# Reading a nanobody interface with KdsC

The starting design is a 122-residue nanobody modelled against KdsC, the 3-deoxy-D-manno-octulosonate 8-phosphate phosphatase from Deferribacterales. Every structure and outcome here is a computed prediction, untested by experiment.

Target sequence: MIKYIFLDVDGVLTDGAIIYSEKHGEIKNFHVRDGLGIKLAQKLGYELFILTGRDSKVTEFRCLELGIENIYQGLSDKVAEYEKIKSRYGFIDEDAAYIGDDINDIALLKKVGFSATVSDAPEYVKDVVDMVVPIEGGKGAVRYFIEEIIKRNGQWEKVLDIY

Starting binder: QVQLQESGGGLVQAGGSLRLSCAVSGSIFSFLRVGWYRQAPGKQREFVASIFPSGRTRYRDSVKGRFTISRDNAKNTVYLQMNSLKPEDTAVYYCNALLPATRETGGSVDYWGQGTQVTVSS

Co-folded model of the target and the binder:
């Protein structure tokens, strides 16, 4: 049963655009529907994790705003970090889900018990996942991914009782 | 090199209290996220609580309000105060210290203690 949900940031929680401001540095646009989905999953007892190769204060701010404190940035090898987290929490791959969008995610997408990508991901990423979310990155794709996990675990009735 | 030594475990009646300590050797204590994990026989290890260098804390929902994690930077020690203990809290408790990833390291570094037994009887 999936209990550990791993999220990529750029191209998944965001649309993957790199936006720079001379005054404010990097800008990222997140989607409010993903935010509610993340909070809902946490209320239902799922553990949420961020795995990203970039190191961004904006990402940290957004994650903390949503109550995600398992933030792993600056990663050169997402599988290596996932294995450390797995050992720390003592779960197996079948307990974990991951959504990623690019070539550097393929190794982890093949490893987790439930893998997904976004609709605007390259075909070679879509070919290796369990589910292609019918929503582009940054447009609510993570909300869809979370709801599908909750439904597959038979917990959707609990969602309707909360709200 | 960072080494962790847990202490304070033992046998306690349900409703009682224990305080676990994790002494952390080395000069980088102030940069570490330190946490407690527990494992009961035949079960997966599970997160209990953590404290960040900033002092921010996290708790597993089942212990929230009963357990308090704190750090003493002068003594390089992290404490877990466990109140209102229940039989289901029985486990080996492990201290973990995490040095966050940087662009140069590309990944986090974990340090683990050897564990301390907590047993809660009814």
């Amino acid at each position: 049963m999936i209990k550990y949900i791993f999220l990529d940031v750029d191209g998944v929680l965001t649309d993957g655009a790199i936006i720079y401001s001379e005054k404010h540095g990097e800008i990222k646009n997140f989607h409010v529907r993903d935010g509610l989905g993340i909070k809902l999953a946490q209320k239902l007892g799922y553990e949420l994790f961020i795995l990203t190769g970039r190191d961004s204060k904006v990402t940290e701010f957004r994650c903390l705003e949503l109550g995600i404190e398992n933030i792993y940035q600056g990663l050169s090898d997402k599988v290596a970090e996932y294995e450390k987290i797995k050992s720390r929490y003592g779960f197996i791959d079948e307990d974990a889900a991951y959504i990623g969008d690019d070539i550097n995610d393929i190794a982890l997408l093949k490893k987790v018990g439930f893998s997904a990508t976004v609709s605007d991901a390259p075909e070679y990423v879509k070919d290796v996942v369990d589910m292609v979310v019918p929503i582009e990155g940054g447009k609510g794709a993570v909300r869809y991914f979370i709801e599908e996990i909750i439904k597959r675990n038979g917990q959707w009735e609990k969602v309707l009782d909360i709200y | 090199q960072v080494q962790l030594q847990e202490s304070g475990g033992g046998l306690v009646q349900a409703g009682g209290s224990l305080r676990l300590s994790c002494a952390v050797s080395g000069s980088i204590f102030s940069f570490l996220r330190v946490g407690w994990y527990r494992q009961a026989p035949g079960k997966q290890r599970e997160f209990v609580a953590s404290i960040f260098p900033s002092g921010r804390t996290r708790y597993r929902d089942s212990v929230k309000g009963r357990f308090t994690i704190s750090r003493d930077n002068a003594k390089n020690t992290v404490y877990l105060q466990m109140n209102s203990l229940k039989p289901e809290d029985t486990a080996v408790y492990y201290c973990n210290a995490l040095l966050p990833a940087t662009r140069e390291t590309g990944g986090s570094v974990d340090y683990w203690g050897q564990g301390t037994q907590v047993t809660v009887s009814s």

Numbering runs sequentially along each chain, without an antibody scheme. In the binder's CDR3, G106 hydrogen-bonds to target S76, S108 hydrogen-bonds to target E81 and K84, and D110 forms a salt bridge with target R88. CDR2 lies against target E69 and reaches target E47. CDR1's R33 hydrogen-bonds to target Y72, close to the like charge of target R88. Framework residues rest on target R88, Y89 and G90.

Each mutant carries binder substitutions made on the template, the best design so far, and is compared with it.

## T57I + N96G

What's the binding verdict on T57I + N96G?

Prediction: Unfavorable, with much weaker binding.

Binder T57, in CDR2, has no steady contact, while N96, in CDR3, packs against target R88. Glycine removes that side chain and may loosen the loop, but the mutant has no reliable pose to confirm this.

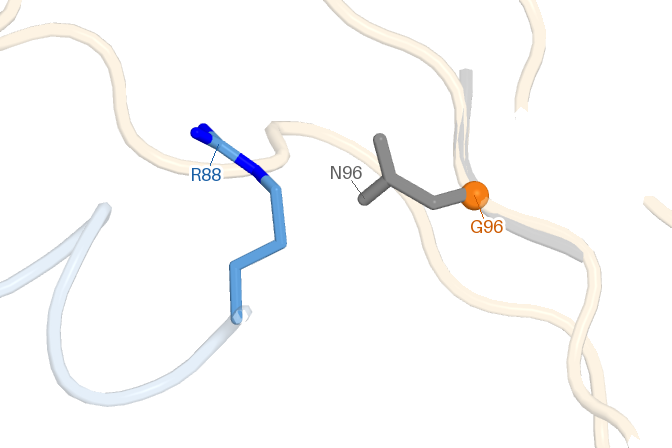
N96G near target R88, overlaid on the template's pose, with the old side chain gray, the new one orange and target residues blue. Dashes in these pictures mark polar contacts in a single prediction; only those that persist from model to model count as bonds in the text.

## T105V + G106T

Does T105V + G106T hold the target more tightly?

Prediction: Seemingly not; its grip loosens sharply.

Binder T105 makes no lasting contact, but G106 bonds backbone to backbone with target S76. A branched threonine may hinder that close approach, although valine could also contribute. The model finds no convincing placement.

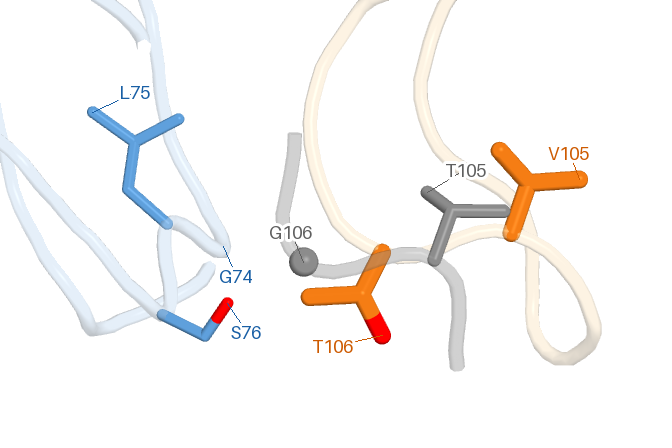
G106T and T105V overlaid on the template's pose, beside target G74, L75 and S76.

## R33I + S108D

Up, down or flat: how does R33I + S108D affect binding?

Prediction: Down.

Isoleucine cannot make binder R33's hydrogen bond to target Y72. Aspartate brings negative charge to where binder S108 bonds with target E81, so repulsion is plausible. With the pose uncertain, neither explanation is established.

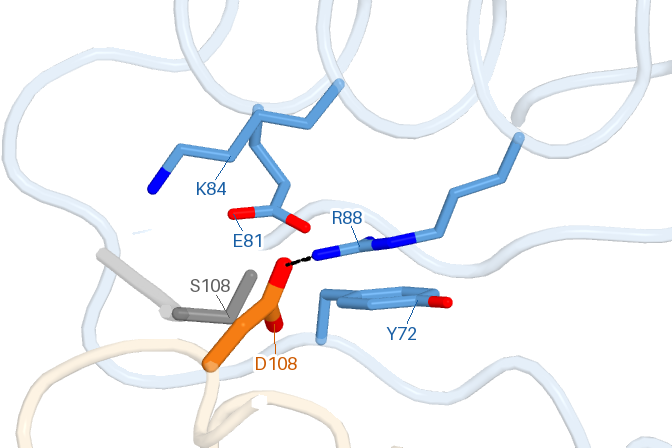
S108D with target Y72, E81, K84 and R88.

## R33P + S108H

Is R33P + S108H a better binder than the template?

Prediction: No, it's a far poorer one.

Proline restricts the CDR1 backbone, and histidine may be too bulky for serine's place beside target E81 and K84. No dependable pose emerges to separate these possibilities.

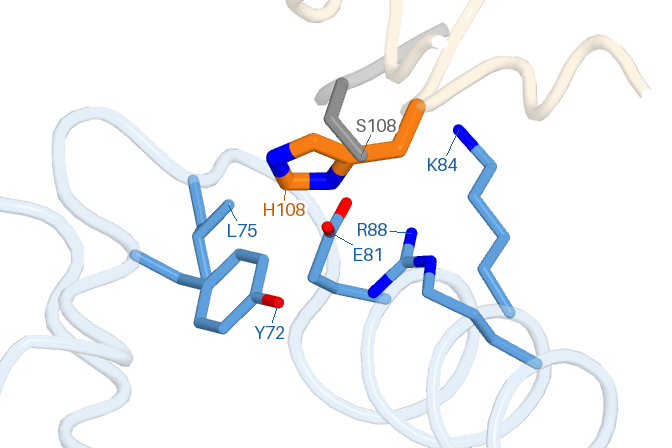
S108H overlaid on the template's pose, among target Y72, L75, E81, K84 and R88.

## N96V + A101L

Would N96V + A101L hurt how the binder sticks?

Prediction: Yes, badly.

Valine removes binder N96's polar amide from beside target R88. CDR3's A101 only grazes target Q73, G74 and L75, and leucine may need more room than exists there. The mutant's placement is unresolved.

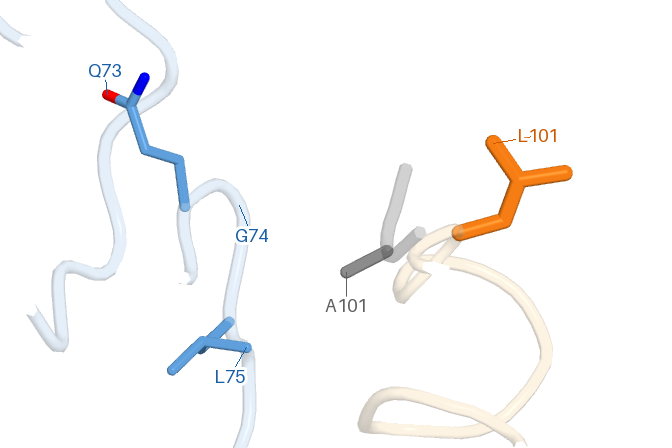
A101L overlaid on the template's pose, near target Q73, G74 and L75.

## L98G + D110S

You need a binder at least as good as the template. Does L98G + D110S clear that bar?

Prediction: No, it falls far short.

Binder L98, in CDR3, lightly touches target Y72 and R88. Glycine removes its bulk, while serine removes the charge behind D110's salt bridge to target R88. Either loss could matter, and no trustworthy pose remains.

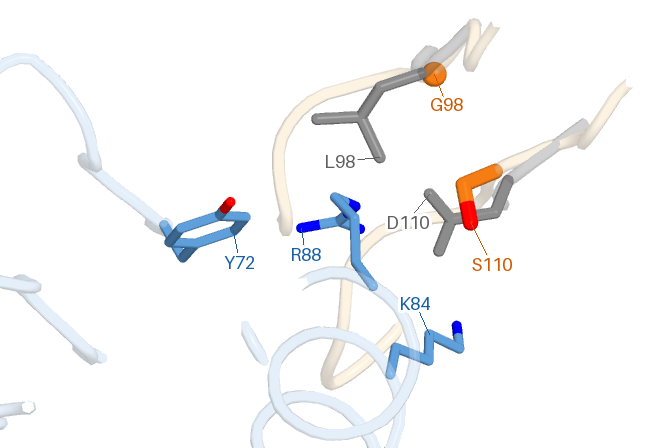
D110S and L98G overlaid on the template's pose, with target Y72, K84 and R88.

## R33I + T57H

What's the binding verdict on R33I + T57H?

Prediction: Favorable, with stronger binding.

Binder I33 gives up the bond to target Y72 and makes no steady contact, but removing arginine probably relieves repulsion from target R88. Binder H57 brushes target E69. Elsewhere, binder R58 gains a hydrogen bond to target Y89, and binder R103 packs against target D55.

Since R33I is tolerated here, S108D becomes the likelier cause of the earlier decline. This mutant becomes the template.

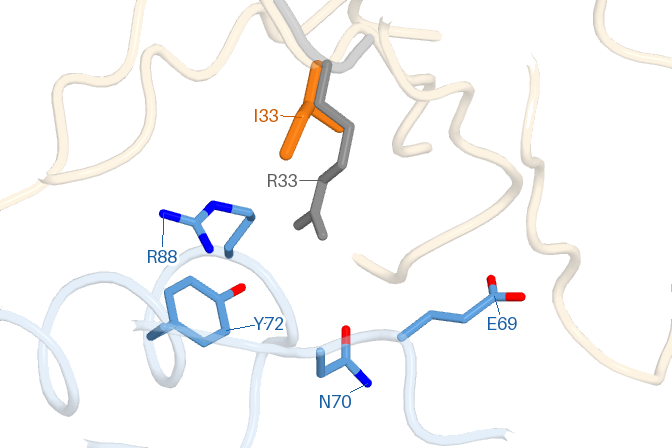
R33I with target E69, N70, Y72 and R88.

## L32N + A101P

Does L32N + A101P hold the target more tightly?

Prediction: Seemingly yes.

Binder position 32, in CDR1, makes no steady contact either way. P101 turns alanine's light touch into packing against target Y72, Q73 and L75, and its compact ring may also stiffen CDR3.

The pose shifts, so credit is hard to assign. Binder S54 gains a hydrogen bond to target E69, and R56 a salt bridge to target E47. Binder R58 moves its packing from target E69 to Y89, which binder F47 leaves. Both substitutions carry forward.

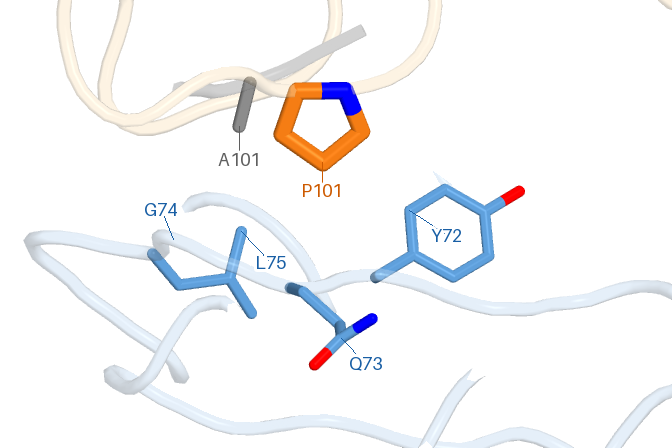
A101P with target Y72, Q73, G74 and L75.

## I33S + S108T

Up, down or flat: what does I33S + S108T do to binding?

Prediction: Down.

Binder S33 loses isoleucine's faint contact with target N70. T108 keeps the bonds to target E81 and K84 and packs against Y72 and E81, but lacks the template's hydrogen bond to target R88. The pose moves, costing binder R56 its salt bridge and P101 its packing on target Y72 and L75. Even an added methyl group may disturb this fit.

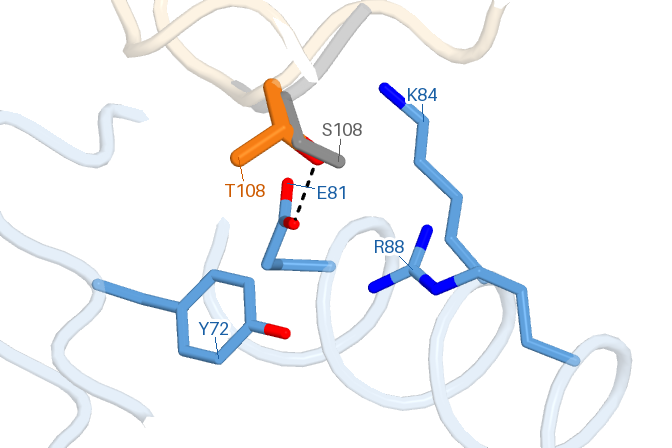
S108T with target Y72, E81, K84 and R88.

## I33E + D110S

Is I33E + D110S a better binder than the template?

Prediction: Yes, it's the better binder.

Binder E33 just reaches target R88 and Y89. Binder S110 forfeits the salt bridge to target R88, and binder S108 also loses its bond there. These contacts don't explain the gain, though glutamate's attraction to the nearby arginine might. This mutant is the new template.

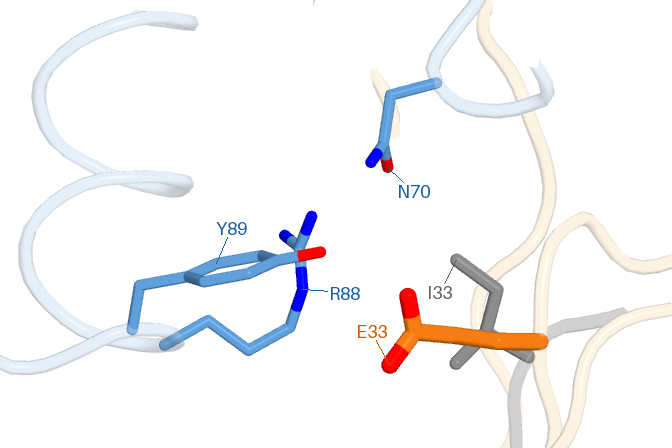
I33E with target N70, R88 and Y89.

## R103T + G107M

Would R103T + G107M hurt how the binder sticks?

Prediction: No, it should actually help.

In CDR3, T103 trades arginine's packing against target D55 for a light touch on D55 and G74. Binder M107, like the glycine before it, only skims target L75, E81 and K84. The contacts offer no clear reason, though replacing glycine may steady the loop. Both substitutions are kept.

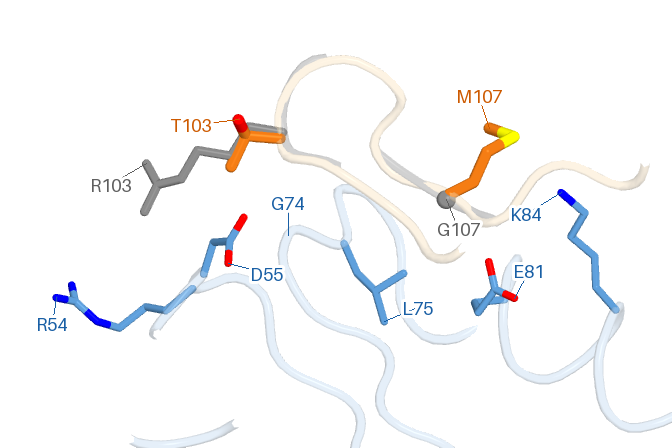
G107M and R103T with target R54, D55, G74, L75, E81 and K84.

## P101L + S108E

Does P101L + S108E at least match the template?

Prediction: No, it falls short by a wide margin.

Leucine replaces the ring fitted against target Y72, Q73 and L75, and glutamate puts a longer, negative side chain beside target E81. Crowding and repulsion are plausible, but the model cannot settle on a pose.

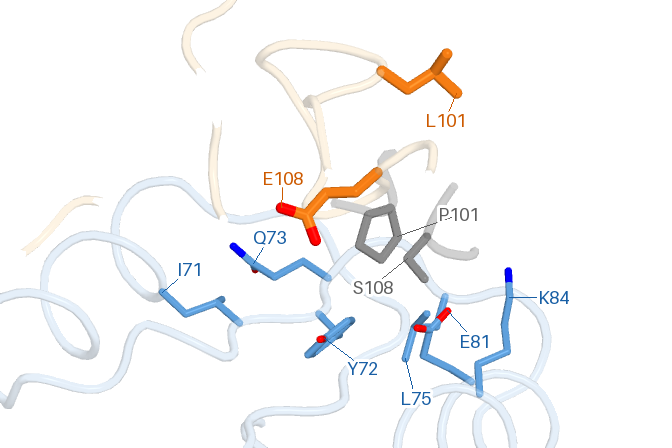
S108E and P101L overlaid on the template's pose, with target I71, Y72, Q73, L75, E81 and K84.

## R58H + P101N

What's the binding verdict on R58H + P101N?

Prediction: Strongly unfavorable.

Binder R58 packs against target Y89, despite lying near target R88's like charge. Histidine shortens that reach, while asparagine swaps binder P101's nonpolar ring for a flexible amide. Either could explain why no credible pose survives.

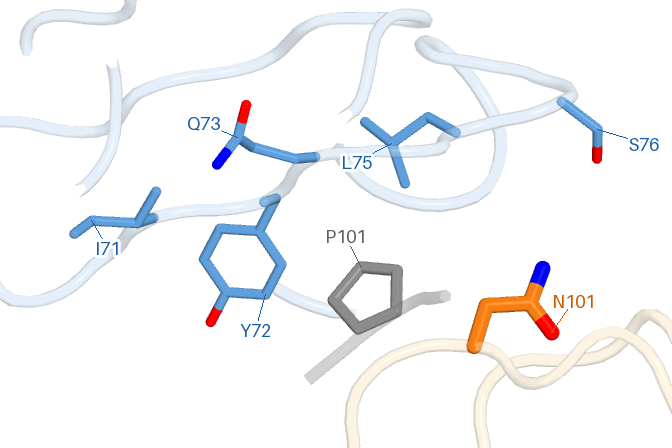
P101N overlaid on the template's pose, with target I71, Y72, Q73, L75 and S76.

## S110D

Does S110D hold the target more tightly?

Prediction: It appears so.

Serine has no steady contact, whereas the restored aspartate forms salt bridges with target K84 and R88. Binder N32 also gains a hydrogen bond to the backbone of target I71, and binder M107 packs against target A80.

This lone substitution isolates aspartate's benefit, and suggests that I33E drove the earlier gain despite D110S. It joins the template.

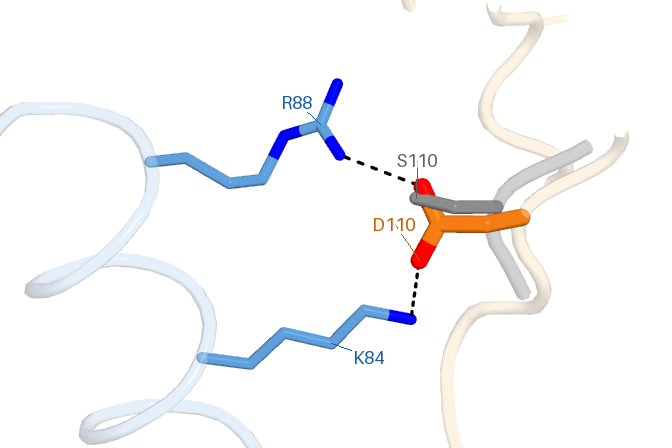
S110D with target K84 and R88.

## F52I + G106S

Up, down or flat: where does F52I + G106S take binding?

Prediction: Down, steeply.

In CDR2, I52 still packs against target E69 but loses phenylalanine's contact with N70. Binder S106 keeps the backbone-to-backbone bond with target S76, while glycine's other hydrogen bond there gives way to packing. These modest changes only partly explain the drop; both the broad ring and glycine's flexibility may matter.

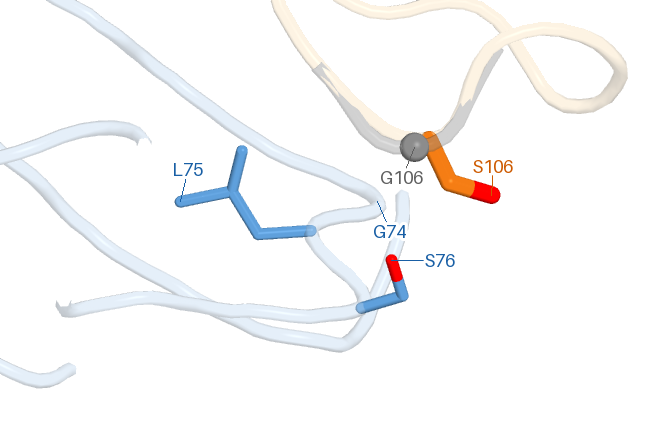
G106S with target G74, L75 and S76.

## R56D + L98T

Is R56D + L98T a better binder than the template?

Prediction: No, it's much poorer.

Reversing the charge at binder 56 breaks the salt bridge to target E47 and puts aspartate against the likewise negative target E69. Binder T98 loses leucine's packing on target Y72 and scarcely reaches R88. Binder N32 and S54 lose hydrogen bonds too, and new contacts with target R88 and Y89 apparently fail to compensate.

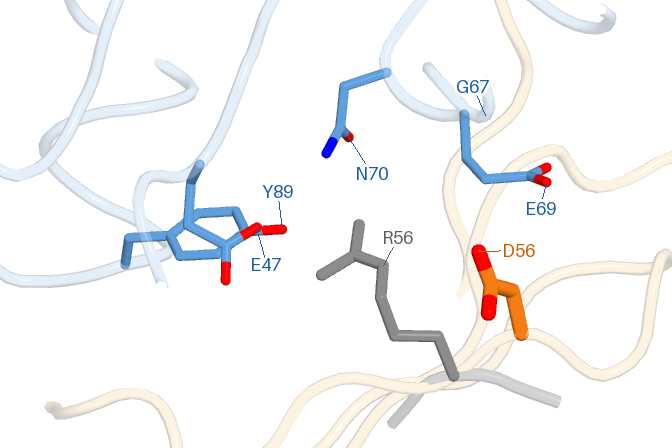
R56D with target E47, G67, E69, N70 and Y89.

## What this target wants

The best design is the template after S110D. It carries L32N, R33E, T57H, A101P, R103T and G107M, with D110 as at the start. It is predicted to bind far better than the starting design, through a confidently modelled interface.

Final binder: QVQLQESGGGLVQAGGSLRLSCAVSGSIFSFNEVGWYRQAPGKQREFVASIFPSGRHRYRDSVKGRFTISRDNAKNTVYLQMNSLKPEDTAVYYCNALLPPTTETGMSVDYWGQGTQVTVSS

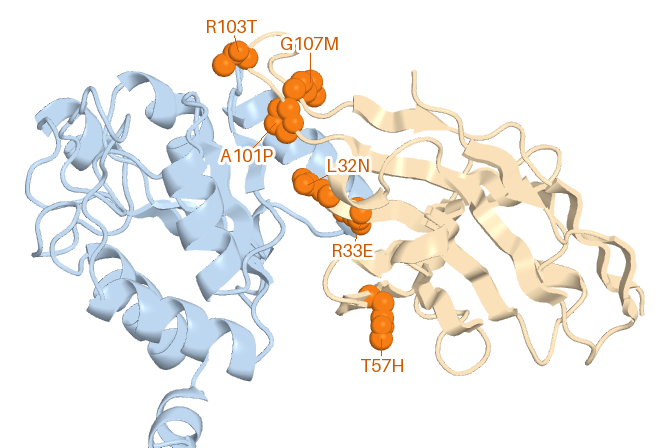
The final complex, with the target pale blue, the binder pale orange and side chains that differ from the start as orange spheres.

The predictions favor complementary charges. Binder D110 pairs with target K84 and R88, binder E33 with target R88, and binder R56 with target E47. Polar binder residues add hydrogen bonds: N32 to target I71, S54 to target E69, and N96 to target R88.

They also favor a closely fitted CDR3, with glycine at 106 against target S76 and a small serine at 108 against target E81 and K84. Binder L98 and P101 supply nonpolar packing around target Y72, and M107 rests on target A80. In CDR2, aromatic F52 covers target E69 and N70, while the long R58 reaches target Y89.

The predictions argue against a positive charge at binder 33, a negative one at 56 or 108, extra bulk at 106 or 108, trimming L98, and replacing N96 or P101. Only D110's benefit is isolated; the other preferences are inferred from paired substitutions.